Interviewer: The target is a polymerase nucleotidyl transferase domain-containing protein from the PVC group of bacteria, and the binder is a 67-residue minibinder.
Target sequence: MVRSLSEIKKIVNAYKGELRRHNIRITKTILYGSYARGNPKPYSDIDLVVISPDLAKFPPLKRQELLARFTMDIDAPLEVIGYTPKELRNSNNTIFGQIIRETGKVLPA
Starting binder sequence: MDEVEKFVAKSFLKTLERLLEYAKKNPKGRKLLDKIKERAKIARKLLKKDPSLAEEAFYAAYEFFVP

Here is the predicted structure of the unmutated complex.
């Protein structure tokens, strides 16, 4: 089933709530991939970048393991990449950062 | 936990596939096309050969995510 923007916002808010319960405050969320392009398929992942200063304390693999672990509690195909605010500002130096800048859609708080 | 690491590595492989599609369409991305293809191939091989190599698959892709 292809999800509406309203459903995506609810899913993202549930994910933010889960992270907040574990002391990870999300300050910005950016949708990318097929949902951001407007051409999702029924099995498309919801591709999300989350921004949090609280991620700075985690080594790279541990950070992504943590973010992925919390998607397991959400009944939706969420794929999450995390940045700190500093890493987002510096992301012009990466191809992934360029994709986010060119195609990403910031979700409302 | 091995299953969580495998899940994370598969997630990064999906994103590498998106980078590949971007690189085919964008001049800035085309300079990195061979590098993206190489990293995706390594990650796929590691996950297929031995899922316990998920950490190596993650690091094969890492430079494309963090400055």
């Amino acid at each position: 089933m292809v999800r509406s923007l309203s459903e995506i916002k609810k899913i993202v808010n549930a994910y933010k709530g889960e992270l907040r319960r574990h002391n990870i405050r999300i300050t910005k969320t950016i949708l990318y991939g097929s949902y951001a392009r407007g051409n999702p398929k029924p099995y498309s992942d919801i591709d999300l970048v989350v921004i949090s200063p609280d991620l700075a304390k985690f080594p790279p693999l541990k950070r992504q393991e943590l973010l992925a672990r919390f998607t397991m509690d959400i009944d939706a195909p969420l794929e999450v990449i995390g940045y700190t605010p500093k890493e987002l500002r510096n992301s012009n130096n990466t191809i992934f950062g360029q994709i986010i800048r060119e195609t990403g859609k910031v979700l409302p708080a | 936990m091995d299953e969580v690491e495998k899940f994370v590595a598969k997630s990064f492989l999906k994103t590498l596939e998106r980078l590949l599609e971007y690189a085919k369409k964008n001049p800035k991305g085309r300079k990195l096309l061979d590098k993206i293809k190489e990293r995706a191939k390594i990650a796929r091989k590691l996950l297929k050969k031995d899922p316990s190599l998920a950490e190596e698959a993650f690091y094969a892709a890492y430079e494309f995510f963090v400055p």

Designer: Every structure and outcome discussed here is a computer prediction, judged at the binding interface, not a laboratory measurement.

Interviewer: Trial 1 combines Y22N, F58I and V66H. What do the old side chains do, and what follows?

Designer: On the binder's helix 1, Y22 touches the target's I99 and E102 and hydrogen-bonds to E102. F58, on helix 3, covers the target's P60, L61 and Q64, while V66, near the C-terminus, meets the target's E87. The three substitutions together are predicted to be harmful, so the parent sequence stays as it is. The model finds no reliable placement for the variant. Losing two aromatic side chains may contribute, but the trial can't separate the three.

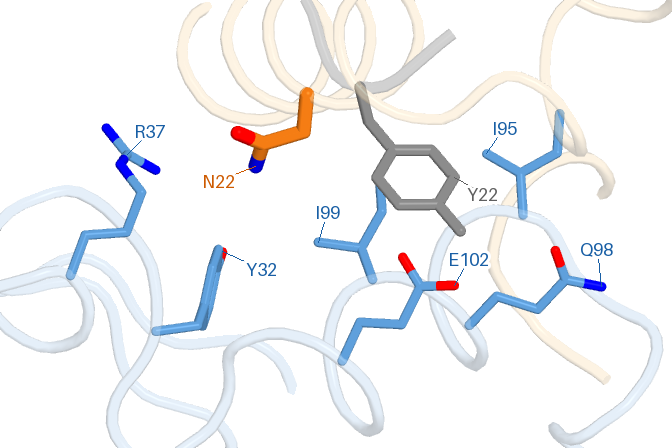
Y22N, with the old side chain in gray, the new one in orange and the target's residues, including I99 and E102, in blue. These views use one predicted model apiece and draw its polar contacts as dashes; only those that persist from model to model count as bonds in the text.

Interviewer: Trial 2 is a single substitution, F7K. What is at stake?

Designer: F7 is on helix 1, against the target's A68. The substitution is predicted to be harmless, with no real change in either direction, and the parent sequence is kept. K7 hydrogen-bonds to the target's T71 instead. A polar contact seems to make up for the lost greasy one, which suggests a tolerant position.

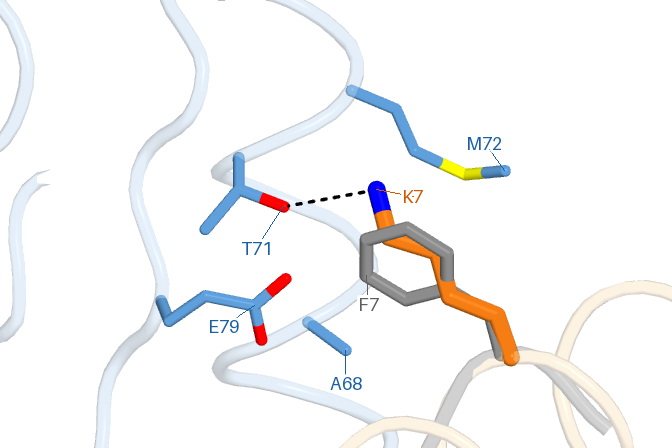
F7K beside the target's A68, T71 and M72.

Interviewer: In trial 3, V8H, V66H and P67Y go in together. What do they replace?

Designer: V8, on helix 1, rests against the target's Q64 and E65. V66 meets the target's E87, and P67, the last residue, touches the target's N90 and T94. A loss is predicted, and none of the three is carried forward. Again the variant has no dependable placement, so there are no new contacts to read and no way to divide the blame.

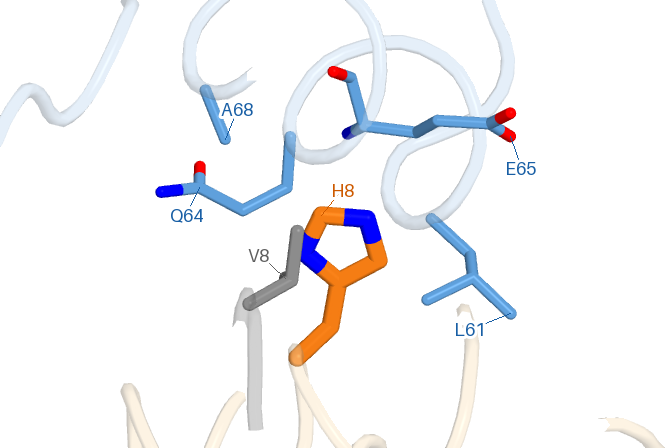
V8H near the target's L61, Q64, E65 and A68.

Interviewer: Trial 4 changes only the C-terminal residue, P67L. What happens there?

Designer: P67 starts out against the target's N90 and T94. The predicted effect is positive, and L67 enters the parent sequence. Its own contacts don't explain why: L67 only grazes the target's N93 and T94. Elsewhere, the binder's Y59 gains a hydrogen bond to the backbone of the target's L61, though that may not be the cause.

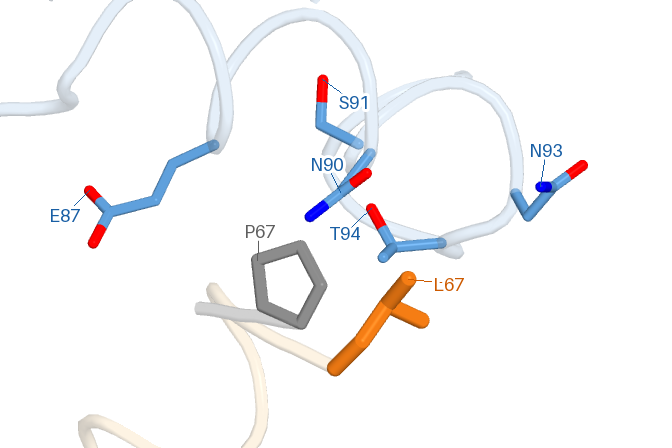
P67L near the target's N90, N93 and T94.

Interviewer: Trial 5 takes three helix 3 residues at once: F58Y, Y62K and F64N. What do they hold?

Designer: F58 covers the target's P60, L61 and Q64, Y62 also touches P60, and F64 sits against the target's I95 and F96. Together, the substitutions bring a large predicted loss, and the parent sequence is unchanged. No trustworthy placement emerges. All three replacements are more polar than what they replace, which probably suits this greasy surface poorly, but no single one can be blamed.

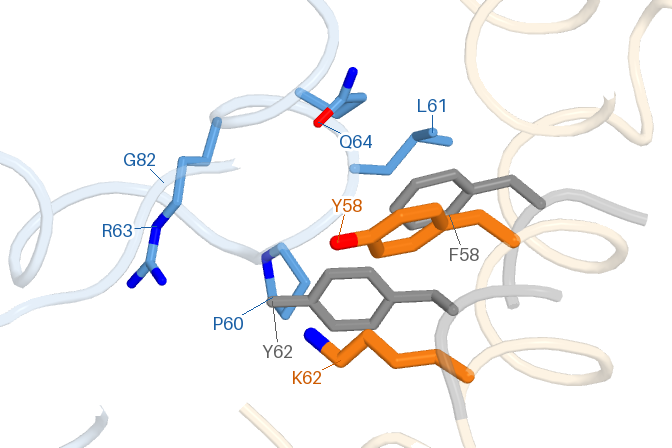
F58Y and Y62K beside the target's P60, L61 and Q64.

Interviewer: Trial 6 pairs V4Y on helix 1 with F58W and Y59T on helix 3. What are the old contacts?

Designer: V4 lies against the target's E65 and R69. F58 has its usual three partners, and Y59 touches the target's P60 and L61 while hydrogen-bonding to the backbone of L61. This set is predicted to be very harmful and is dropped. The variant isn't placed reliably. One possible reason is that T59 is too small to replace the tyrosine's contacts, but the other two changes are just as suspect.

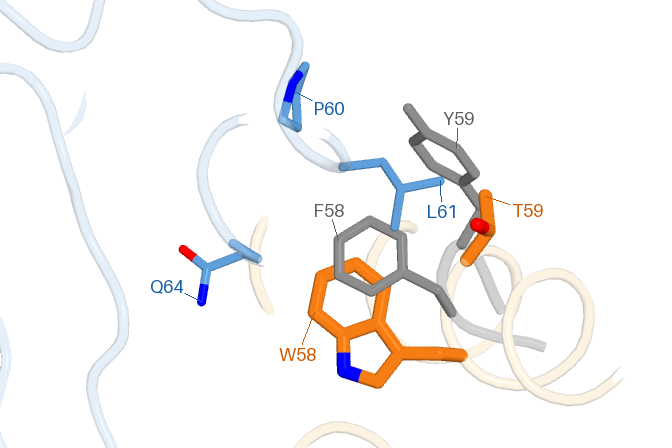
F58W and Y59T at the target's P60, L61 and Q64.

Interviewer: Trial 7 makes three conservative-looking swaps: R18K, Y62F and F65Y. Do they matter?

Designer: R18, on helix 1, forms salt bridges with the target's D45 and D47. Y62 touches the target's P60. F65, near the end of helix 3, meets the target's I81 and F96, and its backbone hydrogen-bonds to the target's Y83. The predicted effect is strongly negative, so all three are left out. K18 keeps the positive charge, so charge alone doesn't account for the result. With no dependable placement, the cause stays open.

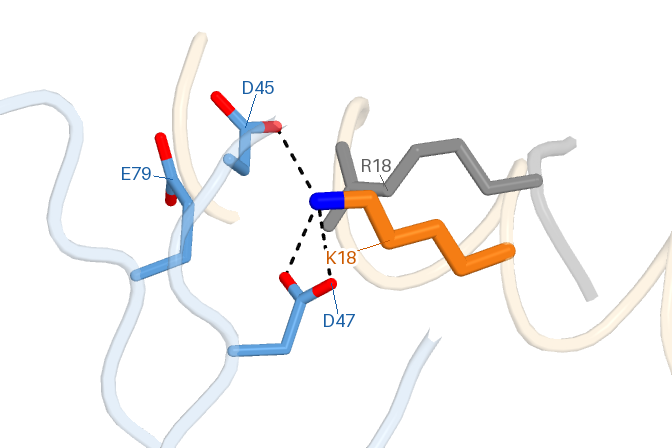
R18K facing the target's D45, D47 and E79.

Interviewer: Trial 8 brings K14D, F58M and F64W. Where do those fall?

Designer: K14, on helix 1, has a salt bridge with the target's D45. F58 covers P60, L61 and Q64, and F64 sits against I95 and F96, all on the target. A large loss is predicted, and the parent sequence stands. The placement can't be trusted. K14D puts a negative charge where the target is already acidic, a likely part of the problem, though not an isolated one.

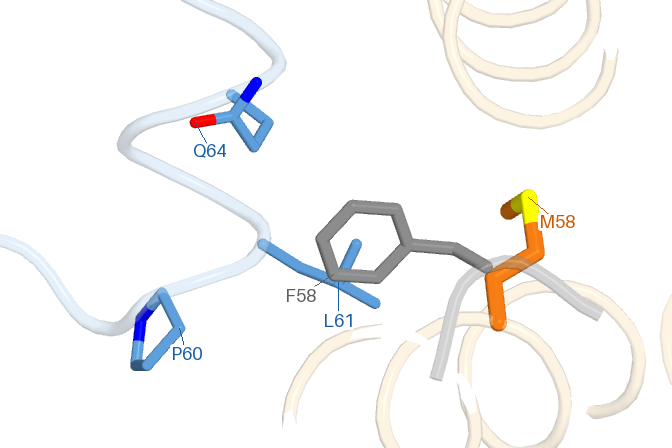
F58M at the target's P60, L61 and Q64.

Interviewer: Trial 9 tests S11Y, F58M and V66T. What does each start from?

Designer: S11, on helix 1, hydrogen-bonds to the target's E79. F58 is in its usual place, and V66 only brushes the target's Y83 and T94. Taken together, they are predicted to be harmful, and nothing is carried forward. No reliable placement results. The bulk of Y11 may be hard to fit, but F58M changes at the same time.

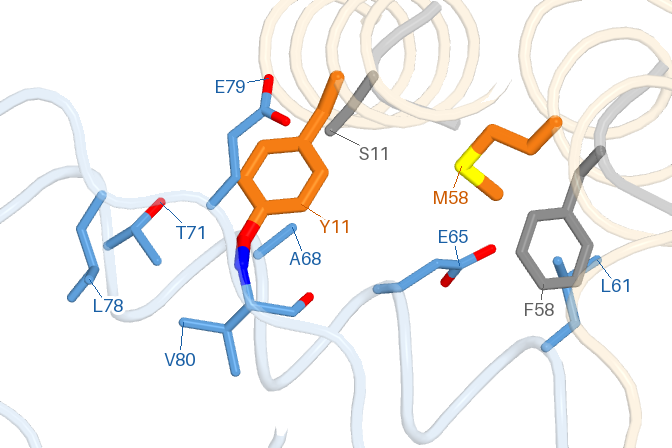
S11Y and F58M, with the target's L61, E65 and E79 among the residues drawn.

Interviewer: Trial 10 is V4I alone. What can one small change do?

Designer: V4 touches the target's E65 and R69. A gain is predicted, and I4 joins the parent sequence. I4 keeps the same two partners. The clearer change is at the C-terminus, where the binder's L67 now reaches the target's Y83, E87 and L88. Slightly more greasy bulk at position 4 may help, but the contacts don't show how.

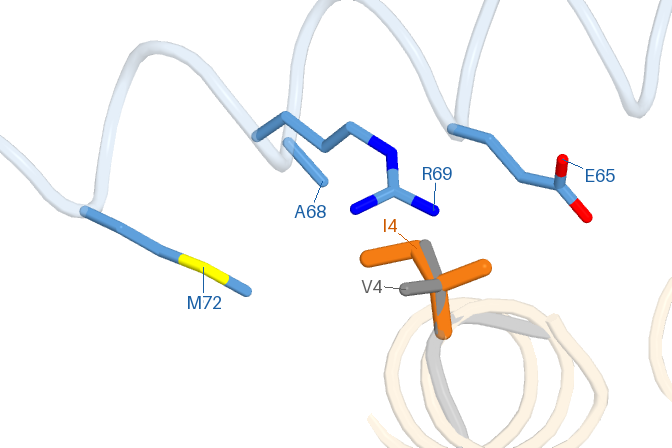
V4I near the target's E65, A68, R69 and M72.

Interviewer: Trial 11 isolates position 58 with F58R. What does that tell us?

Designer: F58 covers the target's P60, L61 and Q64. On its own, the substitution is predicted to be very harmful, and F58 stays. The model no longer places the binder reliably. A charged side chain probably can't replace the aromatic one against P60 and L61.

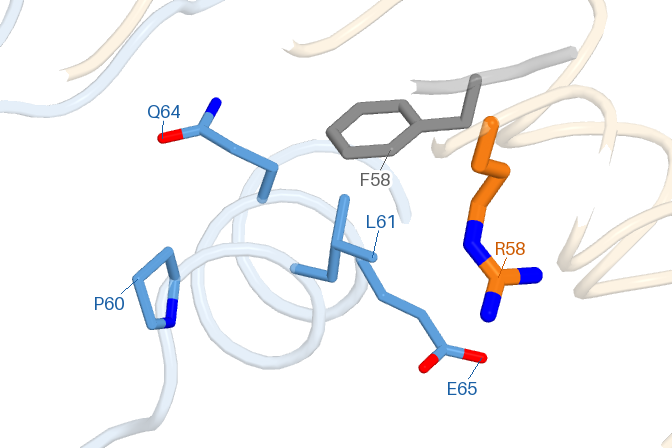
F58R at the target's P60, L61, Q64 and E65.

Interviewer: In trial 12, T15N, L19A and I36Y are combined. What were those residues doing?

Designer: T15, on helix 1, just grazes the target's Y32. L19, one turn along, sits against the target's F96, and I36, on helix 2, has no steady contact. The predicted effect is negative, and the parent sequence is kept. New contacts do form: N15 hydrogen-bonds to Y32, while A19 and Y36 both meet I95. However, the binder's R18 loses its salt bridge with the target's D45, which may outweigh them.

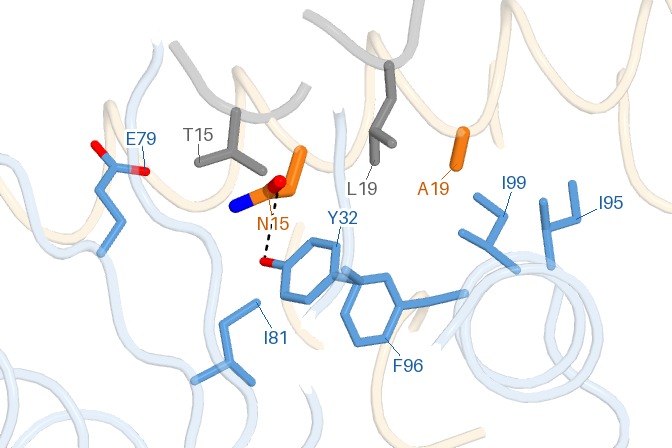
T15N and L19A, with the target's Y32, I95 and F96 among the residues drawn.

Interviewer: Trial 13 has T15N again, now with G29F and Y62N. What is the starting point?

Designer: T15 still only grazes Y32. G29, in the loop after helix 1, has no steady contact, and Y62 touches the target's P60 and Q64. A large gain is predicted, and all three enter the parent sequence. F29 now meets the target's I95 and Q98, N62 keeps only a faint touch on P60, and N15 lightly meets E79 and I81. The new aromatic contact from F29 is a plausible source of the gain, though the trial doesn't isolate it.

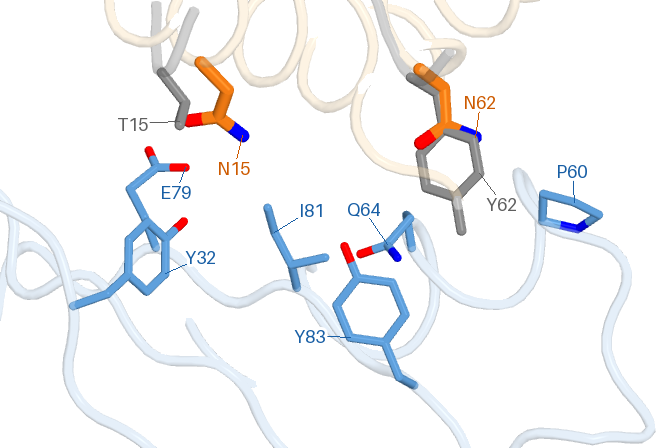
T15N and Y62N, with the target's Y32, P60 and Q64 among the residues drawn.

Interviewer: Trial 14 puts K10R and K45Q alongside F58R. What do the two lysines contribute?

Designer: Neither K10 nor K45 has a steady target contact, while F58 still covers P60, L61 and Q64. The predicted loss is large, and the parent sequence doesn't change. R10 and Q45 remain without contacts, and R58 retains only a slight touch on the target's L61. The loss of F58's greasy contact is the likely reason, in line with F58R alone.

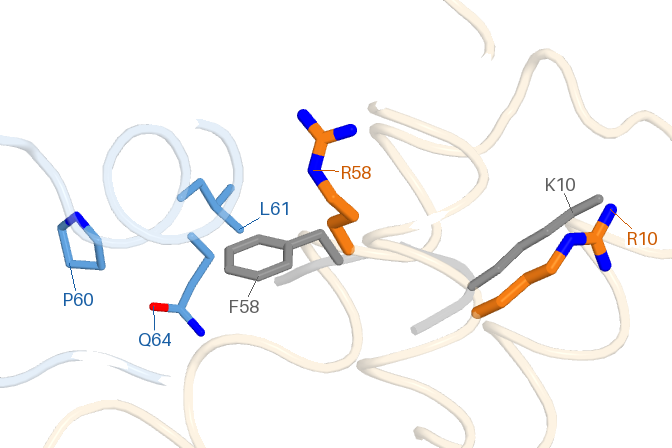
F58R and K10R, with the target's P60, L61 and Q64.

Interviewer: Trial 15 covers E5V, L19K and Y59G. What do they touch beforehand?

Designer: E5, on helix 1, touches the target's L61 but lies near the like-charged E65. L19 meets the target's I95, and Y59 holds P60 and L61, with its hydrogen bond to the backbone of L61. The combination is predicted to be very harmful and is rejected. The whole pose shifts. V5 touches E65 and K19 reaches I95 and F96, but G59 has no side chain and makes no steady contact, which may be part of the cost.

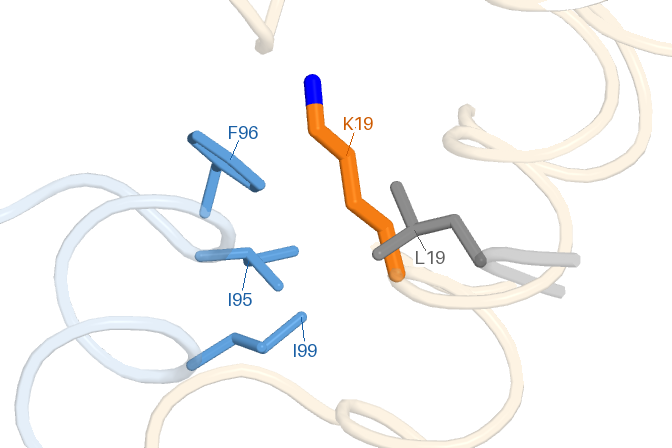
L19K near the target's I95, F96 and I99.

Interviewer: Trial 16 tries V8K by itself. Could a lysine suit the target's E65?

Designer: V8 touches Q64 and E65, so an opposite charge looks reasonable on paper. Yet a large loss is predicted, and V8 remains. No dependable placement is found, so the contacts can't say why. The position may simply favor a small, greasy side chain over a long, charged one.

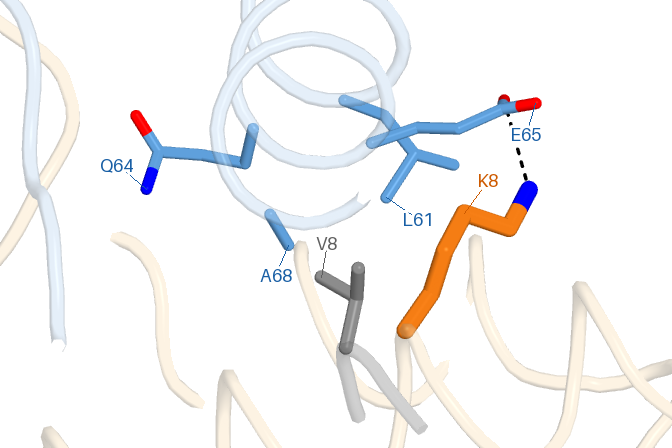
V8K near the target's L61, Q64, E65 and A68.

Interviewer: Trial 17 joins E5R, F58L and F65L. What changes hands?

Designer: E5 touches L61 near the like charge of E65. F58 covers P60, L61 and Q64, and F65 meets I81 and F96, with its backbone bonded to Y83. The predicted effect is strongly negative, and none of it is kept. R5 does gain a salt bridge with the target's E65, and L65 keeps the backbone bond and F96. L58, though, holds only L61, so the smaller side chain probably covers too little.

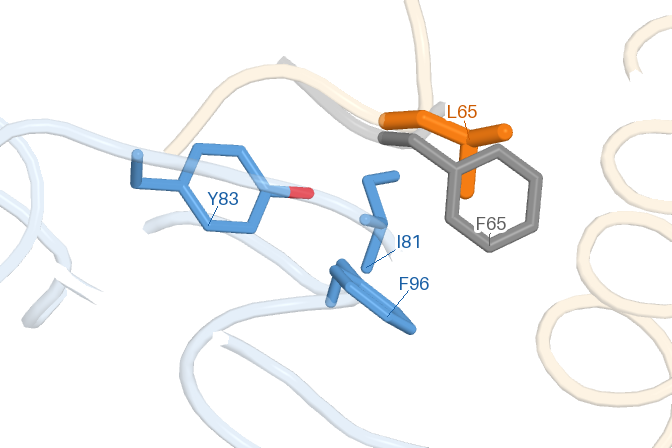
F65L at the target's I81, Y83 and F96.

Interviewer: Trial 18 combines V8E, F29A and L67I. What do they replace?

Designer: V8 touches Q64 and E65, F29 meets I95 and Q98, and L67 now reaches a broad patch of the target that includes Y83, E87, L88 and F96. A large predicted loss follows, and the parent sequence holds. The variant has no reliable placement. F29A removes an aromatic contact and V8E adds a charge, so either could contribute.

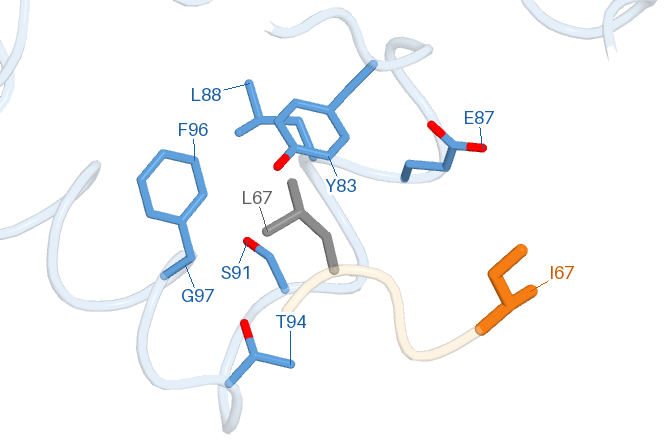
L67I, with the variant laid onto the earlier design's pose, near the target's Y83, E87, L88 and F96.

Interviewer: Trial 19 groups S11I, K41R and F65M. What is there before?

Designer: S11 hydrogen-bonds to the target's E79, K41 has no steady contact, and F65 meets I81 and F96 while its backbone bonds to Y83. Together they are predicted to be helpful, and all three are carried forward. I11 now touches E79 and I81. M65 keeps F96 and the backbone bond but loses I81, and R41 still touches nothing steadily. The greasy contact between I11 and I81 is a likely contributor, though not a proven one.

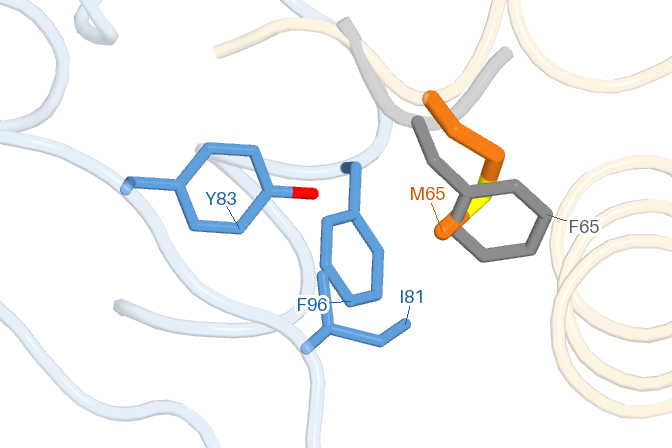
F65M at the target's I81, Y83 and F96.

Interviewer: Which sequence stands as the overall best?

Designer: The one from trial 19, predicted to be far better than the starting design.
Final binder sequence: MDEIEKFVAKIFLKNLERLLEYAKKNPKFRKLLDKIKERARIARKLLKKDPSLAEEAFYAANEFMVL

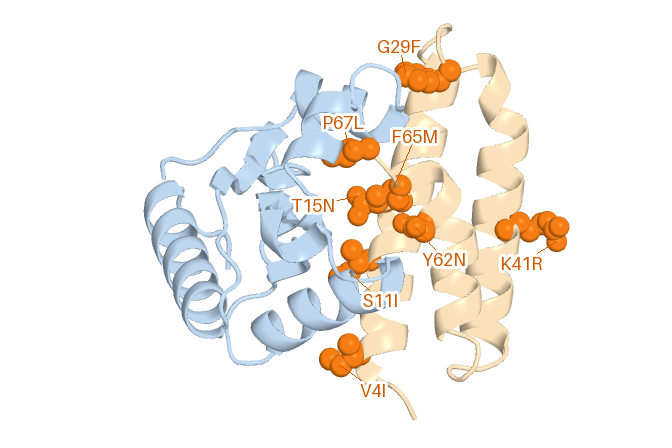
The whole final complex, with the target in pale blue, the binder in pale orange and the side chains that differ from the start as orange spheres.

Interviewer: What, then, does this target want from a binder?

Designer: The predictions favor an aromatic anchor at position 58, against the target's P60, L61 and Q64. Phenylalanine is never bettered there: arginine fails alone, and isoleucine, leucine, methionine, tyrosine and tryptophan all appear in losing combinations. Beside it, Y59 looks worth keeping, since threonine and glycine both occur in sets with large losses.

On helix 1, position 8 favors a small, greasy valine. Lysine fails alone, and histidine and glutamate fare badly in company. Isoleucine is favored at position 4 and perhaps at 11, while position 7 tolerates lysine. K14 and R18 face the target's acidic D45 and D47, so positive charge makes sense there, although R18K sits in a losing set.

Around the target's I95 and F96, greasy side chains look suitable: L19, probably F29, and M65, where leucine and tyrosine appear only in losing sets. At the C-terminus, leucine is predicted to beat proline. What the predictions advise against is putting charge at positions 58 or 8, or trimming the aromatic contacts on helix 3 without a test of each change alone. Y62N is the caution against making that a rule, since it belongs to a set with a large predicted gain.